# Reshaping a minibinder against rubrerythrin

A tryptophan, with its broad double ring, sits beside a proline on one helix of our target, rubrerythrin from Rhodospirillales. Every structure and binding outcome here is computed, not measured.

The target: MRMDTVSPMDTLEDFIAHAIALEEDSAIRFDDMADALDVHQNHEVTVLFRKMAHFSRLHLAEAQKLAEGLTLPRFKPWEYKWPQAEPPETPELDATHYLMTPHHALVMALESEKRGHAYYAGLAQSHANARIRELAQEFAEEEAEHVALLEAMMAKYPAPPADWDEDMDPPVSVD

The starting 68-residue minibinder: SERERKLQQGLKEYGEKLDKKLAEAKDKKEKKEILKKAREIIRNSGLPKYVRENFFRMISIYERLVAQ

Predicted complex (target, then binder):
């Protein structure tokens, strides 16, 4: 009988495997966003995103170092369990590569980093394993630093003033 | 939850499709093109944001495996 462990975050090995995947995803996504902004020559936000990708790779290296001497689970790419908020019930703020602005990129990055922070902070608060709580607290603090950097940059790039989609233009027009 | 089960089912089905496509690819360049196209399809899909984020995370794992 095949045992589907299905993605529990029960063991230290499970936690570390998920942390590795999260940090890799973050690094790739920051580089992708930097690439999109580089086409528009926004050097300040592009440089920040390259720095964030670098930080994610440093955190990846820290997680890999914690994995030394452990046998990590070999999850299929679809077997990783990611914490999820409720599905969005409002139109999503999805930046497209062809219309990416610094503000939209920073919103996407900030939302992603806040989810990462919430993920680790939740484990730090409630996980049954004390070692996982300790590591998750350390990682949450690092993610909070990333959130603060993105918030500071976002103050320089507020929402574009004439963004007239249906939710903004006519206050009572349609769903 | 039922929503979580449906998401995991969709991730598995798409991941198995990617496995097959990647196994048929001739070289690393073609594998990268497959994953780039997959990312574009998900980006343009009209799926809810939380669903697309999960697919993007899965694709990122494939990109790491291909880069090795």
């Amino acid at each position: 009988m095949r045992m589907d462990t299905v993605s529990p975050m029960d063991t230290l090995e499970d936690f570390i495997a998920h942390a590795i995947a999260l940090e890799e995803d973050s690094a790739i996504r920051f580089d992708d966003m930097a690439d999109a902004l580089d086409v528009h020559q926004n050097h300040e936000v592009t440089v920040l995103f390259r720095k964030m990708a670098h930080f994610s790779r440093l955190h990846l290296a820290e997680a890999q170092k914690l994995a030394e001497g452990l046998t990590l689970p070999r999850f299929k790419p679809w077997e990783y369990k990611w914490p999820q908020a409720e599905p969005p019930e409002t139109p999503e703020l999805d930046a497209t590569h062809y219309l990416m602005t610094p503000h939209h990129a920073l919103v996407m990055a900030l939302e992603s980093e806040k989810r990462g922070h919430a993920y680790y902070a939740g484990l730090a608060q409630s996980h049954a394993n004390a070692r996982i709580r300790e590591l998750a607290q350390e990682f949450a603090e690092e993610e909070a630093e990333h959130v603060a950097l993105l918030e500071a940059m976002m103050a320089k790039y507020p929402a574009p003033p004439a963004d007239w989609d249906e939710d903004m233009d006519p206050p009572v027009s349609v769903d | 939850s039922e929503r979580e089960r449906k998401l995991q089912q969709g991730l598995k089905e798409y991941g198995e499709k990617l496995d097959k496509k990647l196994a048929e690819a001739k070289d690393k360049k073609e594998k990268k093109e497959i994953l780039k196209k997959a990312r574009e399809i998900i980006r343009n899909s009209g799926l809810p944001k939380y669903v697309r984020e999960n697919f993007f995370r899965m694709i990122s794992i494939y990109e790491r495996l291909v880069a090795q």

Each round tests replacements in the binder against the working design, the best so far.

## Aspartate 19 to glycine

Is replacing aspartate 19 with glycine predicted to tighten binding? No, it loosens it. Asp19, on the binder's first helix, only grazes the target's Trp78, and the variant has no reliable pose. Glycine's flexibility may unsettle the helix.

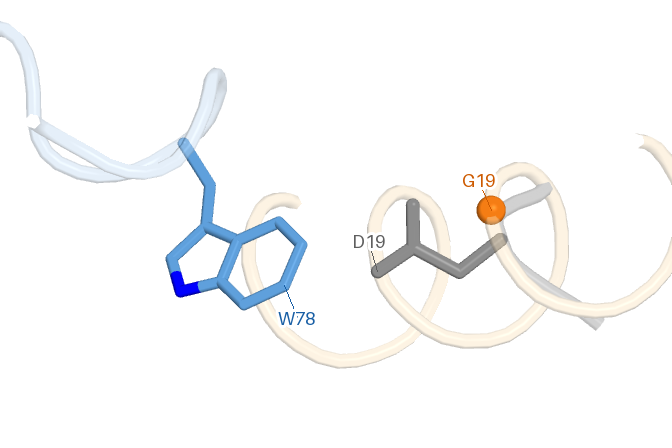
Aspartate 19 to glycine near Trp78, with the old side chain gray, the new residue orange and the target blue. The close-ups each come from a single predicted structure, whose polar contacts are dashed; the text follows the consensus of the predictions, so the two can differ.

## Tyrosine 62 to asparagine

Does tyrosine 62 to asparagine help or hurt predicted binding? It hurts. Tyr62, on the third helix, rests against the target's Pro77, whereas the variant cannot be placed with confidence. A small amide probably covers proline's nonpolar ring poorly.

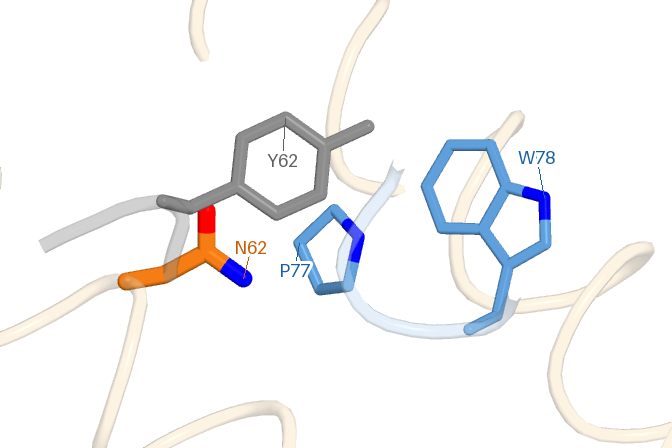
Tyrosine 62 to asparagine beside the target's Pro77 and Trp78.

## Proline 48 to arginine, phenylalanine 56 to arginine

With proline 48 and phenylalanine 56 both replaced by arginine, is modelled binding stronger or weaker? Weaker. Pro48, in a loop, brushes the target's Glu92, while Phe56, on the third helix, skims its Asp25 and Arg29. The new pose is uncertain, and neither replacement can be blamed alone.

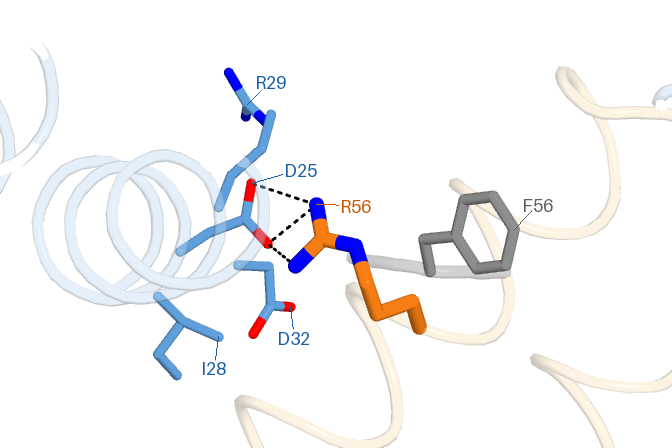
Phenylalanine 56 to arginine near the target's Asp25, Ile28, Arg29 and Asp32.

## Tyrosine 62 to glutamine

Should tyrosine 62 to glutamine be avoided? Yes, predicted binding drops. No dependable pose emerges to replace tyrosine's fit against the target's Pro77. Glutamine reaches farther than asparagine, so the trouble is probably the missing ring rather than length alone.

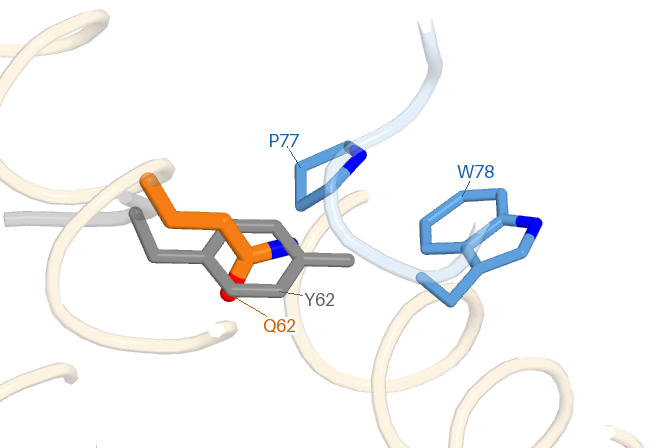
Tyrosine 62 to glutamine beside the target's Pro77 and Trp78.

## Tyrosine 50 to phenylalanine

Does tyrosine 50 to phenylalanine give a tighter predicted grip? No, about the same, so the working design stays. Tyr50, on the third helix, lies against the target's Pro87 and Pro88. Its hydroxyl may be dispensable, though the variant's pose is too uncertain to tell.

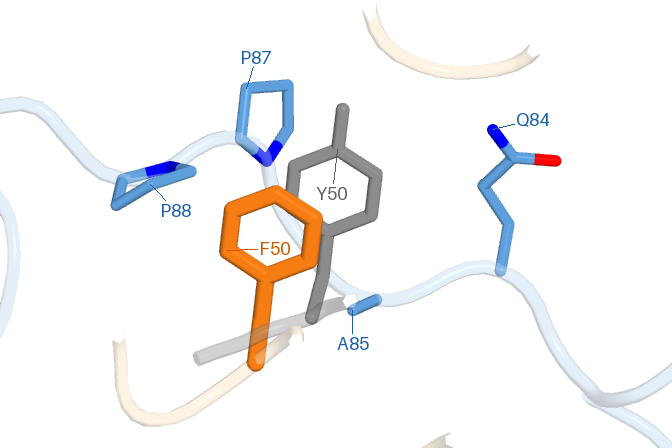
Tyrosine 50 to phenylalanine near the target's Gln84, Pro87 and Pro88.

## Phenylalanine 56 to asparagine

Is phenylalanine 56 to asparagine expected to help or hurt binding? It hurts, and leaves no convincing pose. Phe56's faint contact with the target hardly explains this. Its ring may support the binder's own fold.

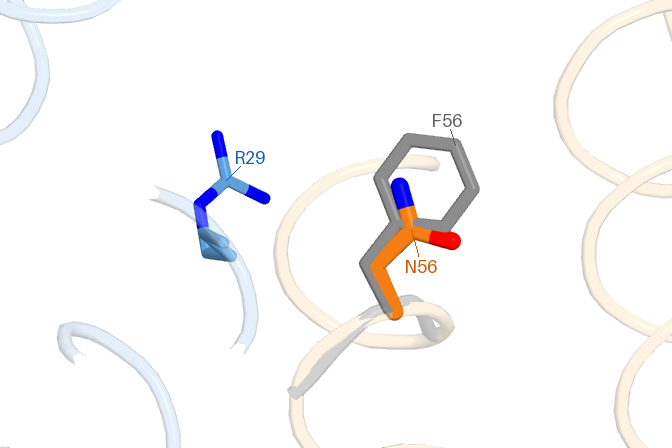
Phenylalanine 56 to asparagine near the target's Arg29.

## Lysine 49 to leucine

Does lysine 49 to leucine make computed binding stronger or weaker? Much stronger, and this becomes the working design. On the third helix, Lys49 contacts the target's Glu92 and forms a salt bridge with Glu111, but sits near the like-charged Arg115. Leucine instead nestles against the target's Leu93 and Met108, with a backbone hydrogen bond to Asp94.

Nearby, the binder's Glu53 gains a hydrogen bond to the target's Ser112, and its Arg57 settles against the target's Leu22. Covering a greasy patch and removing repulsion probably outweigh the lost salt bridge.

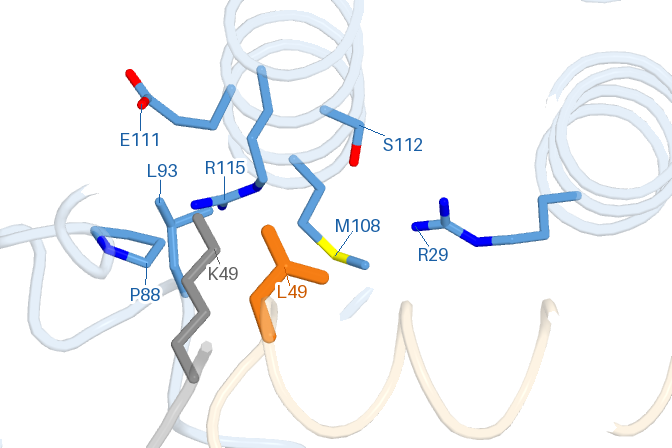
Lysine 49 to leucine among the target's Leu93, Met108, Glu111 and Arg115.

## Arginine 52 to asparagine

Should we steer clear of arginine 52 to asparagine? Not necessarily; it is predicted to be neutral, and Arg52 stays. This third-helix arginine hydrogen-bonds to the backbone of the target's Leu93, while asparagine merely brushes Ala95. New contacts may compensate, including one from the binder's Gln8 to the target's Trp78 backbone.

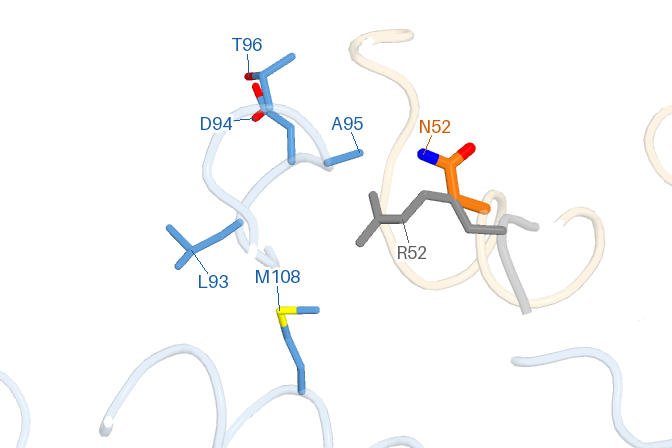
Arginine 52 to asparagine near the target's Leu93, Asp94 and Ala95.

## Methionine 58 to leucine

Is the methionine 58 to leucine variant modelled to bind more tightly? No, less tightly. Both side chains press on the target's Pro77 and Trp78 from the third helix. The binder's Asn54 gains a hydrogen bond to the target's Gln84, but the recent contacts with Ser112 and Leu22 disappear. Branched leucine may seat the helix less well than flexible methionine.

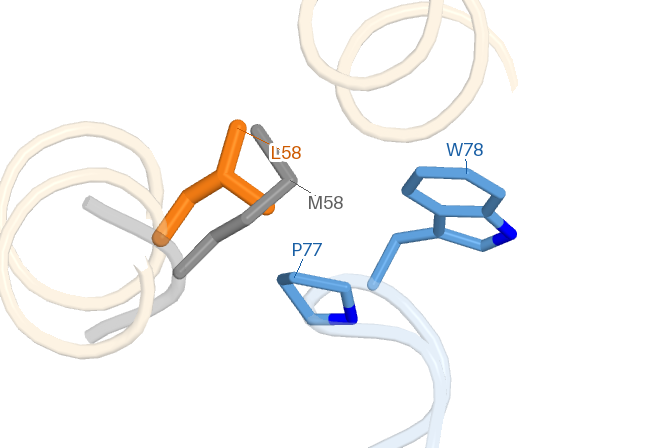
Methionine 58 to leucine against the target's Pro77 and Trp78.

## Proline 48 to isoleucine

Does proline 48 to isoleucine help or hurt modelled binding? It hurts badly. Proline now grazes the target's Asp94, isoleucine grazes Pro87, and the binder's Arg57 leaves the target's Leu22. These changes seem too small to explain the drop; proline's rigidity may position the third helix.

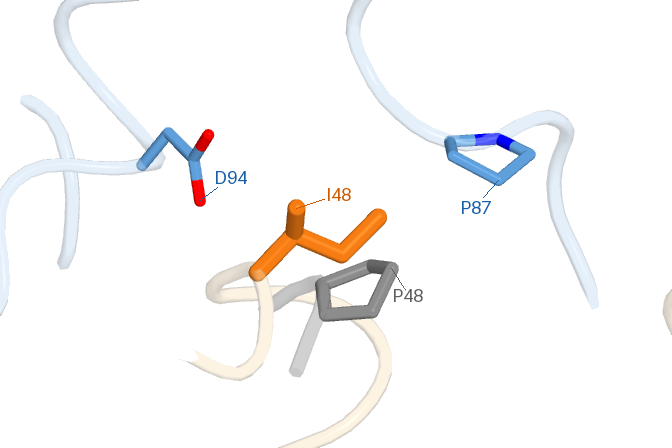
Proline 48 to isoleucine near the target's Pro87 and Asp94.

## Tyrosine 62 to phenylalanine

Stronger or weaker: what is predicted for tyrosine 62 to phenylalanine? Stronger, and it joins the working design. Phenylalanine keeps tyrosine's contact with the target's Pro77 and adds Trp78. Together with the amide results, this suggests the spot favors a nonpolar ring.

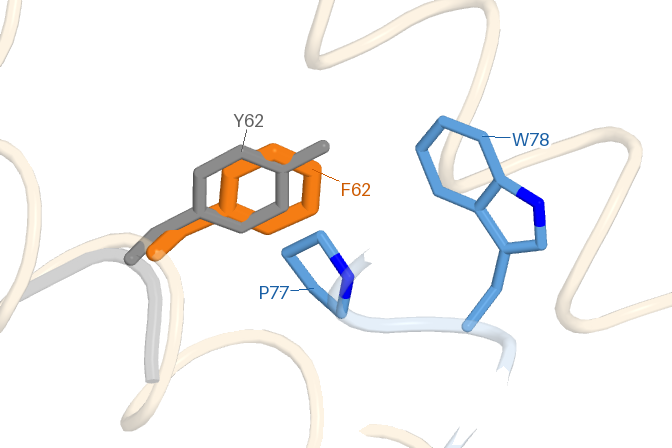
Tyrosine 62 to phenylalanine beside the target's Pro77 and Trp78.

## Glutamate 53 to lysine

Is glutamate 53 to lysine one to avoid? Yes, predicted binding falls sharply. From the third helix, Glu53 forms salt bridges with the target's Arg29 and Arg115 and hydrogen-bonds to Ser112. The variant finds no trustworthy pose, probably because those arginines repel lysine.

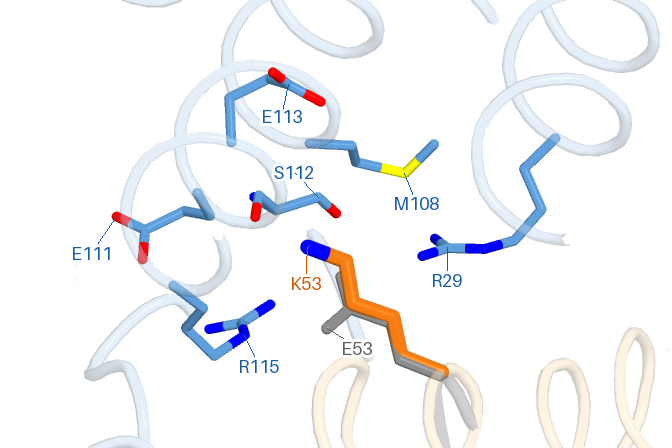
Glutamate 53 to lysine near the target's Arg29, Ser112 and Arg115.

## Leucine 11 to lysine, asparagine 54 to glutamine

Do leucine 11 to lysine and asparagine 54 to glutamine together tighten predicted binding? Yes, and both are carried forward. Leu11, on the first helix, only skims the target's Trp78, and Asn54, on the third, skims Trp82. Their replacements hydrogen-bond to the backbones of Tyr80 and Trp82, respectively.

Meanwhile, the binder's Arg39 takes over from Arg57 in a salt bridge with the target's Asp25. Longer polar side chains plausibly reach the target's loop better, but the credit cannot be divided.

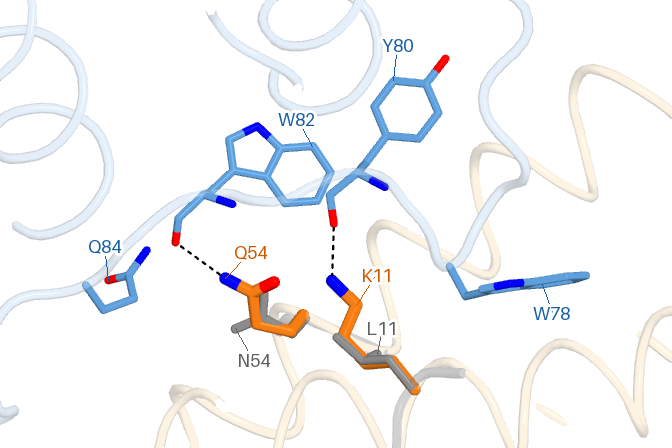
Leucine 11 to lysine and asparagine 54 to glutamine near the target's Trp78, Tyr80 and Trp82.

## Glutamine 8 to arginine

Is glutamine 8 to arginine computed to help or hurt binding? It hurts greatly. Gln8, on the first helix, leans on the target's Lys81, which may repel an arginine. Arg8 makes no lasting contact, and the binder's Leu49 and Arg57 lose touch with the target's Glu111 and Leu22.

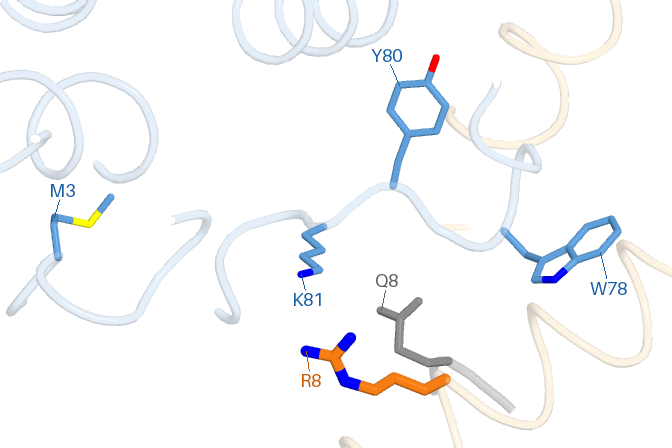
Glutamine 8 to arginine near the target's Trp78, Tyr80 and Lys81.

## Asparagine 44 to histidine

Does asparagine 44 to histidine leave expected binding stronger or weaker? Far weaker. Asn44, on the second helix, brushes the target's Thr96, while histidine holds on to nothing there. The binder shifts, gaining a salt bridge to the target's Lys76 but losing contacts with Lys81, Tyr80 and Asp25. Why it moves is unclear.

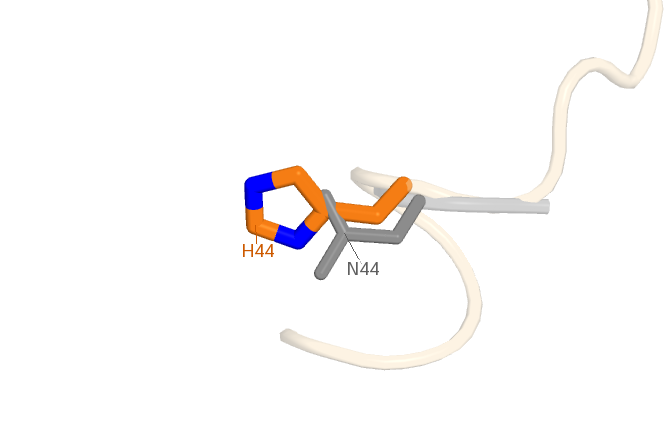
Asparagine 44 to histidine, with no target residue close enough to be drawn.

## What this target wants

The best design carries Lys11, Leu49, Gln54 and Phe62. Its modelled interface is confident, and its predicted binding is far stronger than at the start.

Its sequence: SERERKLQQGKKEYGEKLDKKLAEAKDKKEKKEILKKAREIIRNSGLPLYVREQFFRMISIFERLVAQ

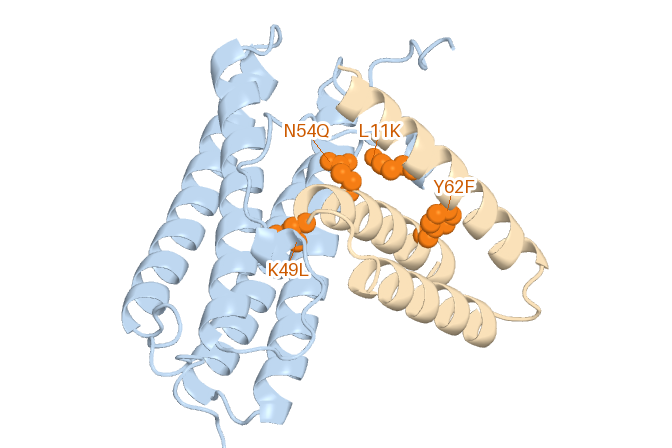
The final complex, with the target pale blue, the binder pale orange and the changed side chains as orange spheres.

The predictions favor a third helix with nonpolar side chains on either side of an acidic one. Leu49 covers the target's Leu93 and Met108, Met58 and Phe62 cover its Pro77 and Trp78, and Glu53 pairs with its Arg29 and Arg115. The untested Arg57 and Ile61 add packing. Long polar residues at binder positions 11 and 54, tested only together, reach the target's loop backbone.

The models discourage positive charge at binder positions 8, 49 and 53, amides at 62 and leucine at 58. They also favor keeping Asp19, Asn44, Pro48 and Phe56, however slight their contacts first appear.